The target is a bacterial cytochrome c7-like domain-containing protein. The site is made mostly of loops, with a few helical stretches, and the design facing it is a three-helix minibinder of 63 residues.

Target sequence: MRTHRAALAALALAVAAGACGASSPQPSSVFTTAHRSVGDAAREFFNIRSTPRQPIPFPHKTHIAKKAVCTDCHESVEKGPIAGIPSVKTCMICHDQIATDRPLIKEVASYAAKGVDIPWQRVYGFTHEAHVRFQHAPHVRANVDCASCHGDLANQTVAERVVDHNMGFCVNCHRQKGASNDCLTCHY

Starting binder: MSYTDRQARRMVRYARRYLRRREGISRPSRAQLLRVAYNVLGGYGMDEFSREVYRYVAERYLP

Folding the sequences together gives this model.
């Protein structure tokens, strides 16, 4: 059973806000159970971010070390709201010739041969109920570093959610940069 | 007035607008306003800023 890796910040916030919760194995700092150990309470408070299990471990680290830039794969990031996850066809631009004998590249090629995309799991997103309509293109035009929102991808062998995109994260940066914090700028 | 206080006023205005326009509720209850505020402020979990804004909404700007 996977839980979101936002657990670290959400668990810490839950401690500050009088945390609730209960699951197996439980204790919880807000429950009056006998097994409310410090260790169990800390894991619940820190709500350790779940890393989605990816069908293929894509190493941003290796590709960035080989001088790929973000827009080589995430072509839509400069133009609209969504960076997009590249199709397997993008992988095969290079991997029809590069590292073709590696088992993981053969697996990528098998998806391409079947004409289907790799079923990637999204690492970042918002709940529908938050009403957030995020726009990548304005942030790219403002030269906001991808790592500011997505963490140090150059050192990730599997993409992980290492930054919490809570409202304070957005609002604080917008205050520092003099960008709008009107509700309808982001929520519509 | 503090930045948090201003954001709480804005949050109540947004919640009233959302409930009227998207849910057809012109006279929202306290619970309805708090539901919208909680969902919007806590989209990827509450942080200290979001909790403080929510507290101001609940304590200062709703009946």
């Amino acid at each position: 059973m996977r839980t979101h890796r936002a657990a670290l910040a959400a668990l810490a916030l839950a401690v500050a806000a009088g945390a609730c919760g209960a699951s197996s194995p439980q204790p919880s700092s807000v429950f009056t159970t006998a097994h409310r150990s410090v260790g169990d309470a800390a894991r619940e408070f820190f709500n350790i971010r779940s890393t989605p299990r990816q069908p293929i471990p894509f190493p941003h680290k290796t590709h960035i070390a080989k001088k790929a830039v973000c827009t080589d794969c995430h072509e839509s990031v400069e133009k609209g709201p969504i960076a997009g996850i590249p199709s397997v066809k993008t992988c095969m631009i290079c991997h029809d010739q590069i590292a073709t004998d590696r088992p993981l590249i053969k697996e990528v090629a098998s998806y391409a041969a079947k004409g289907v995309d790799i079923p990637w799991q999204r690492v970042y997103g918002f709940t529908h109920e938050a009403h957030v309509r995020f726009q990548h293109a304005p942030h790219v035009r403002a030269n906001v570093d991808c790592a500011s929102c997505h963490g140090d991808l150059a050192n990730q062998t599997v993409a992980e959610r290492v930054v919490d995109h809570n409202m304070g994260f957005c609002v604080n940066c917008h205050r520092q940069k003099g960008a709008s914090n009107d509700c309808l700028t982001c929520h519509y | 007035m503090s930045y948090t206080d201003r954001q709480a006023r804005r949050m109540v205005r947004y919640a009233r607008r959302y409930l009227r326009r998207r849910e057809g509720i012109s006279r929202p209850s306290r619970a309805q306003l708090l539901r919208v505020a909680y969902n919007v402020l806590g989209g990827y979990g509450m942080d200290e800023f979001s909790r403080e804004v929510y507290r101001y909404v609940a304590e200062r700007y709703l009946p």

At the start, binder helix 1 runs past target R175, D182, H187 and H131. Helix 2 meets target E129 and M167, the next loop lies along target G125 to T127, and helix 3 reaches target G168 and V171.

All structures and binding outcomes here are computer predictions, not measurements. Each mutant is made from and compared with the reference, the best design so far. Swaps always name binder residues.

Binder Y18 rests on target H131, D47 touches target N166 and hydrogen-bonds to the G168 backbone, and binder R51 has no steady partner. What do Y18N, D47E and R51V do together?

Prediction: The calculation strongly disfavors the mutant and cannot place it reliably. Losing the ring at 18 or lengthening the acid at 47 could be responsible, but their effects cannot be separated.

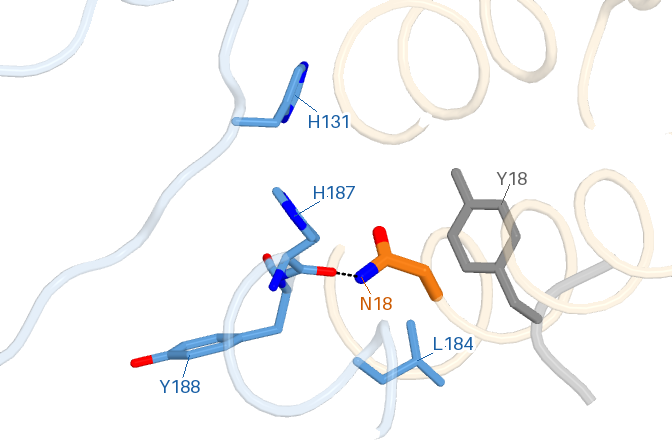
Y18N near target H131 and H187, with the old side chain gray, the new one orange and target residues blue. Here and below, any dashes link polar atoms that lie close in one sampled model; a bond that most other predictions lack is treated as absent in the text.

L41, in binder helix 2, lies against target M167. How does L41S fare?

Prediction: Predicted affinity rises, and this mutant becomes the reference. S41 only grazes target H165 and N166, but the binder shifts, gaining hydrogen bonds from Y18 to target H131 and from Y38 to target E44 while losing others. The smaller side chain may let the whole binder settle differently.

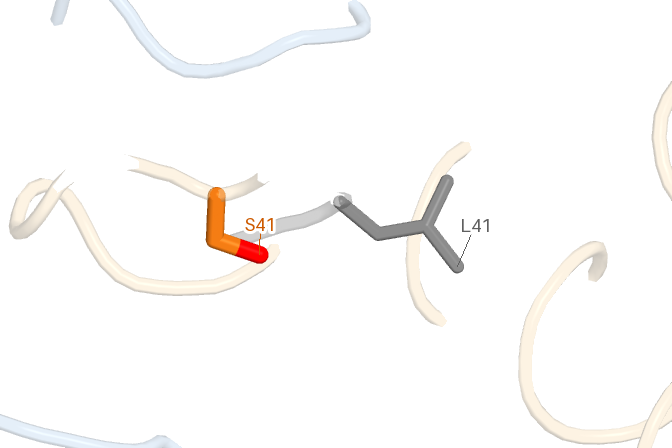
L41S, with the old binder laid onto the new pose.

Binder Y3 touches target V171, R175 and N181, G42 shares a backbone hydrogen bond with target T127, and F49 covers target G168 and V171. What follows from Y3D, G42T and F49Y?

Prediction: The mutant is disfavored by the calculation. In a shifted pose, D3 forms a salt bridge with target R175 and Y49 stays packed, but T42 loses the backbone bond. The new charge pair may not repay the loss of a ring and a glycine.

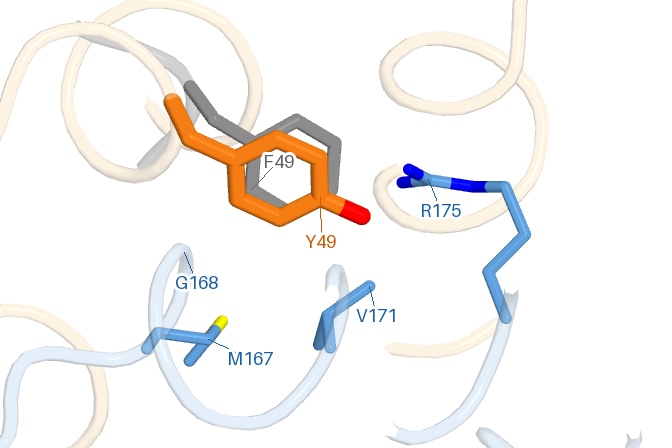
F49Y beside target M167, G168 and V171.

Binder R22 touches target H131, Y38 hydrogen-bonds to target E44, and Y44 nestles among target loop residues including G125, F126 and R161. What about R22W, Y38H and Y44K?

Prediction: Computed affinity falls sharply, and no dependable pose emerges. Removing the extensively packed Y44 ring is a plausible cause, though either other swap could contribute.

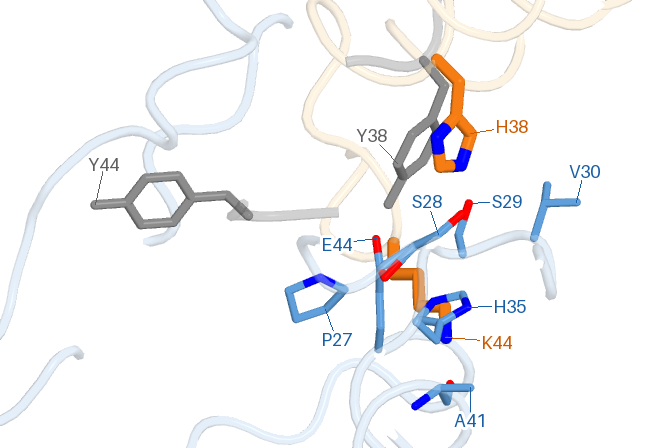
Y44K and Y38H laid onto the earlier pose, near target H35, A41 and E44.

Binder Y3 lies on target V171 and R175, R17 touches target L184, and G42 bonds to the target T127 backbone. How do Y3N, R17N and G42Q compare?

Prediction: The calculation heavily disfavors them and finds no convincing placement. Asparagine offers less packing surface, and glutamine may not suit a turn built around glycine, but no swap is isolated.

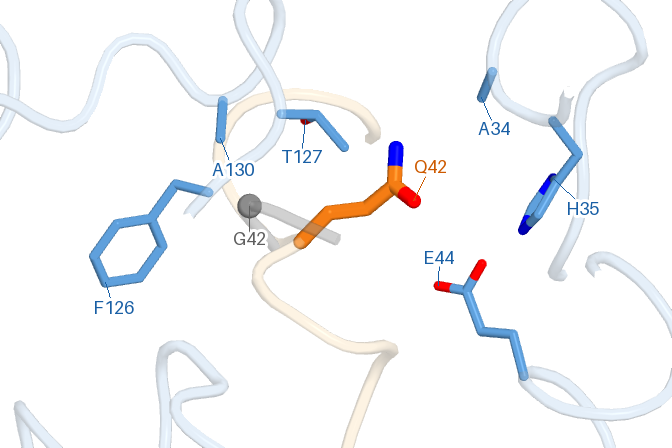
G42Q near target F126, T127 and A130.

V40, in binder helix 2, contacts target M167 and H187. What does the extra carbon of V40I do?

Prediction: Modelled affinity falls. I40 keeps target H187 but loses M167, and binder G42 loses its backbone bond to target T127. In this pose, the added bulk seems to disturb the adjoining loop.

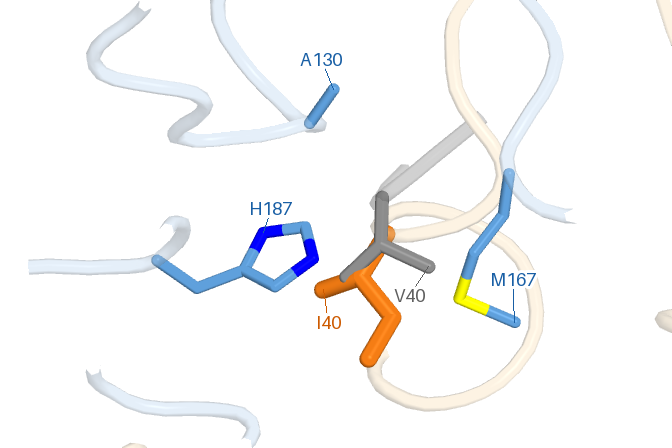
V40I among target A130, M167 and H187.

S50, in binder helix 3, only brushes target M167 and G168. What happens with S50K?

Prediction: Expected affinity drops steeply. K50 forms a salt bridge with target E44, but the binder moves, and helix 1 loses packing against target L184 and H131. Here the charge pair apparently comes at the expense of contacts elsewhere.

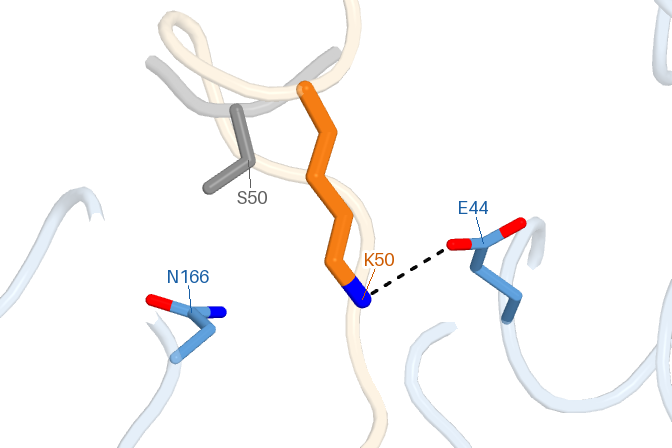
S50K near target E44 and N166, with the old binder laid onto the new pose.

Y14, in binder helix 1, sits against target C183, L184 and H187. What is the effect of Y14N?

Prediction: This single swap is strongly disfavored by the calculation, leaving no reliable pose. The patch probably needs a broad ring, which small, polar asparagine cannot supply.

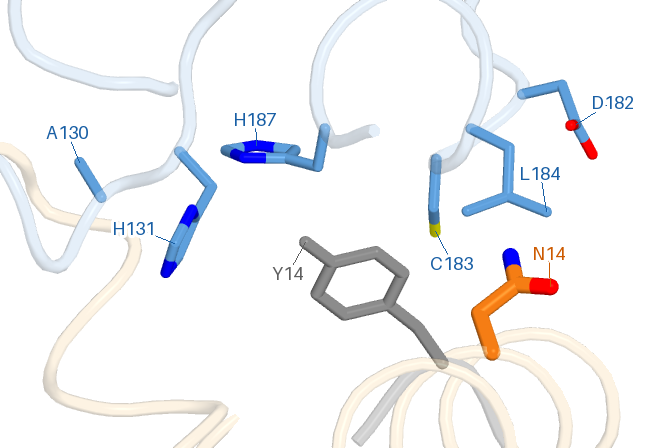
Y14N beside target C183, L184 and H187.

Binder Q7 grazes target N181, Y14 covers target C183, L184 and H187, and binder S26 makes no lasting contact. What do Q7M, Y14W and S26R bring?

Prediction: The calculation favors the mutant, and all three swaps enter the reference. W14 lies on target C183 and H187, M7 lightly meets target M167, V171 and N181, and binder R26 stays free. A larger ring and a more hydrophobic residue at 7 may suit this surface, though no swap can be credited alone.

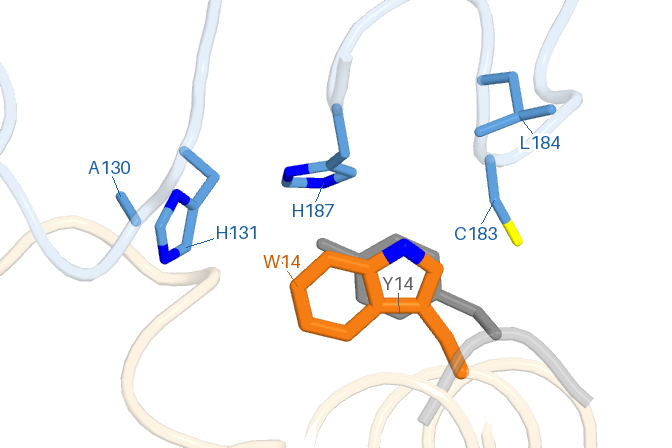
Y14W beside target H131, C183 and H187.

Binder V40 still touches target M167 and H187. How does V40I fare in this reference?

Prediction: Predicted affinity falls again. I40 retains only target H187, and the salt bridge from binder R10 to target D182 disappears. As before, isoleucine seems to fit this pose poorly.

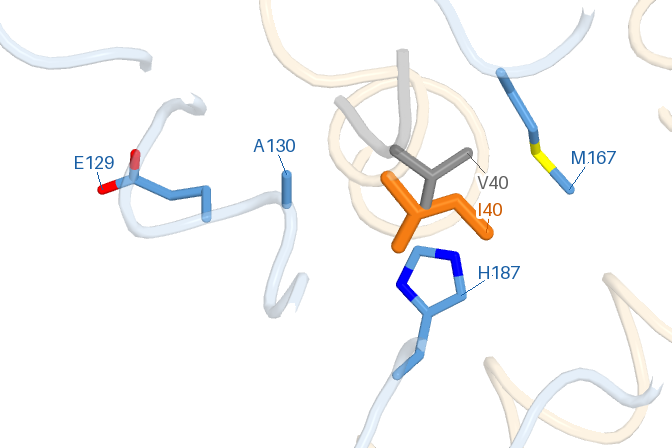
V40I near target E129, M167 and H187.

Binder Y18 hydrogen-bonds to target H131, M46 skims target E44 and N166, and binder E48 has no regular partner. What comes of Y18F, M46R and E48F?

Prediction: The calculation disfavors the set. F18 still touches target H131 but cannot hydrogen-bond, and the pose shifts, with R46 against target N47 and near target R49. The missing hydroxyl and repulsion between the arginines are both possible causes.

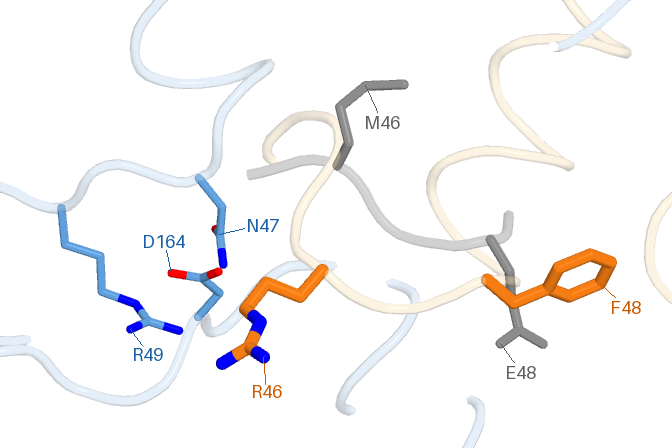
M46R and E48F near target N47, R49 and D164, with the old binder laid onto the new pose.

Binder W14 covers target C183 and H187, G42 bonds to target T127, and G43 brushes target T127 and R161. What results from W14K, G42H and G43S?

Prediction: Computed affinity falls a long way, with no trustworthy pose. This fits a need for a ring at 14, although replacing both glycines could also strain the loop.

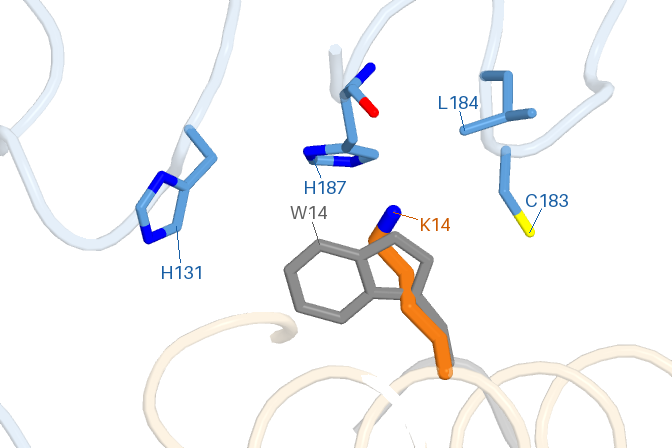
W14K laid onto the earlier pose, beside target C183, L184 and H187.

F49, in binder helix 3, lies over target G168 and V171. How does F49M compare?

Prediction: Modelled affinity declines. M49 keeps only target V171. A flat ring probably covers the exposed backbone at target G168 better than a flexible chain does.

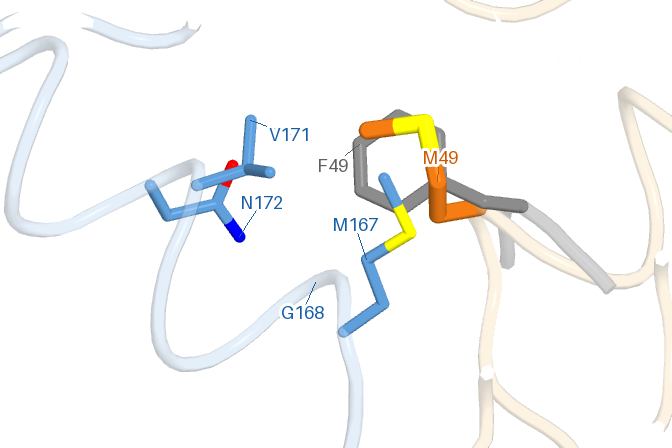
F49M beside target M167, G168 and V171.

Binder R10 pairs with target D182, V40 touches target M167 and H187, and binder S50 now has no steady contact. What do R10Q, V40I and S50K do?

Prediction: Predicted affinity is about unchanged, so the reference stays. Q10 gives up the salt bridge and I40 loses target M167, while K50 pairs with target E44 and binder S41 gains a backbone bond to target M167. Gains and losses may cancel.

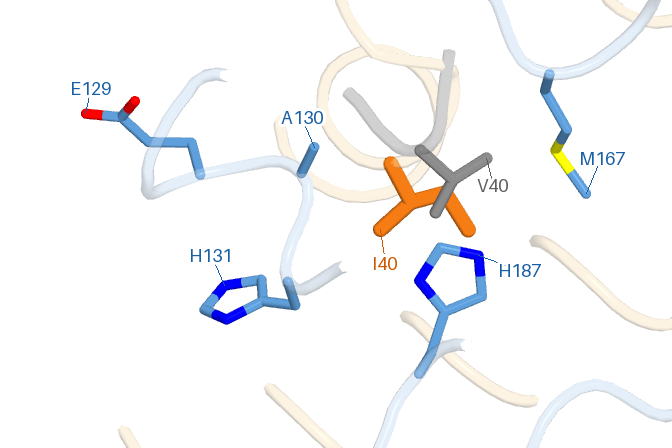
V40I near target H131, M167 and H187.

Binder T4 and S50 lack steady partners, while V40 meets target M167 and H187. What about T4S, V40I and S50K?

Prediction: The mutant is favored by the calculation and becomes the reference. The binder shifts, K50 bridges to target E44, I40 makes only light contacts, and binder S41 both hydrogen-bonds to and rests on target M167. Two swaps disfavored singly may complement each other in this pose. Keeping R10 could explain the advantage over the previous mutant, but T4S also differs, and S4 has no steady contact to reveal its role.

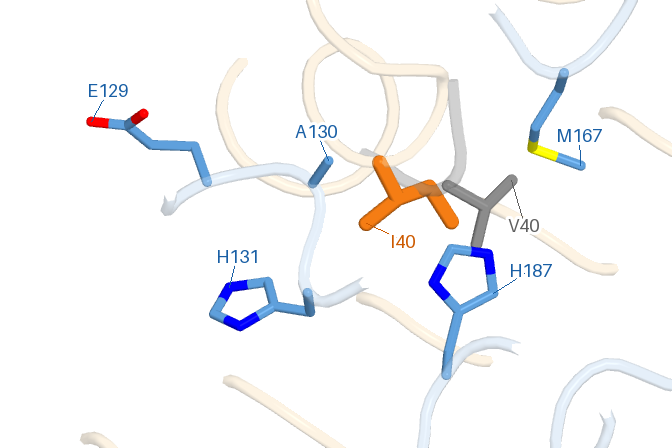
V40I among target E129, A130, H131, M167 and H187.

A58, in binder helix 3, has no lasting contact with the target. What does A58S change?

Prediction: Expected affinity holds roughly level, and the swap is not kept. S58 also finds no partner, which probably explains the indifference.

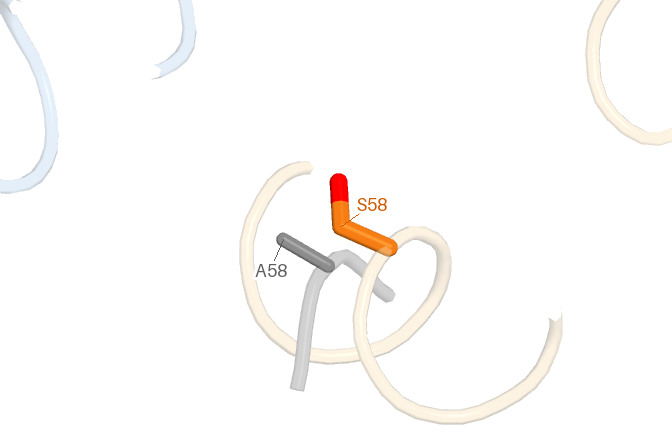
A58S, with no target residue close enough to draw.

Binder Y3 rests on target V171 and R175, R10 hydrogen-bonds to the target N181 backbone, and I40 grazes target residues including M167 and H187. How do Y3W, R10H and I40V fare?

Prediction: The calculation strongly disfavors them. W3 keeps its partners and V40 meets target H187, but H10 loses contact and binder S41 no longer packs against target M167. The shorter reach at 10 and the return to valine in this pose may both matter, though the contacts hardly explain so large a fall.

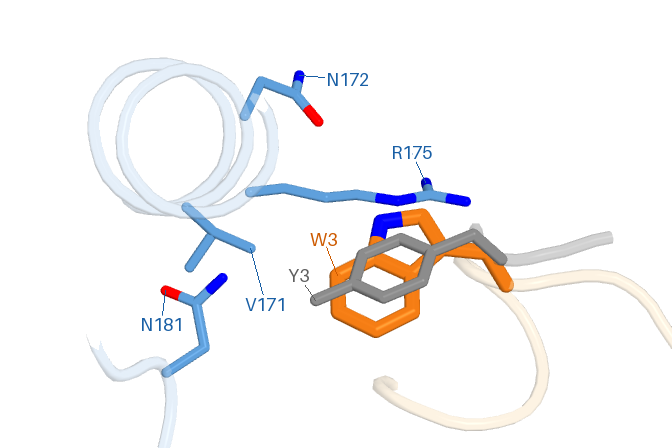
Y3W beside target V171, R175 and N181.

The best design overall carries T4S, Q7M, Y14W, S26R, V40I, L41S and S50K, and the calculation favors it far above the start.

Final binder: MSYSDRMARRMVRWARRYLRRREGIRRPSRAQLLRVAYNISGGYGMDEFKREVYRYVAERYLP

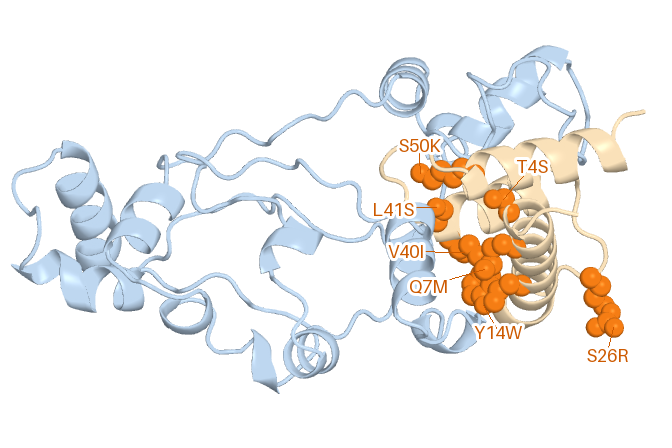
The final complex, with the target pale blue, the binder pale orange and side chains that differ from the start as orange spheres.

The predictions favor aromatic rings spread across the interface: binder Y3 on target V171 and R175, W14 on target H131, C183 and H187, and F49 on target M167, G168 and V171. Single swaps support the rings at 14 and 49. Evidence for binder Y3, Y18, Y38 and Y44, for arginine at 10 and for glycines at 42 and 43 comes only from contacts and combined swaps.

They also favor a small serine at binder position 41, which ends up bonded to the target M167 backbone. Lysine at 50, facing target E44, and isoleucine at 40 are favored only in combination, alongside T4S. The changes to avoid, by these predictions, are replacing the packed rings with small or flexible side chains, crowding the glycine loop, and adding a salt bridge at the cost of packing elsewhere.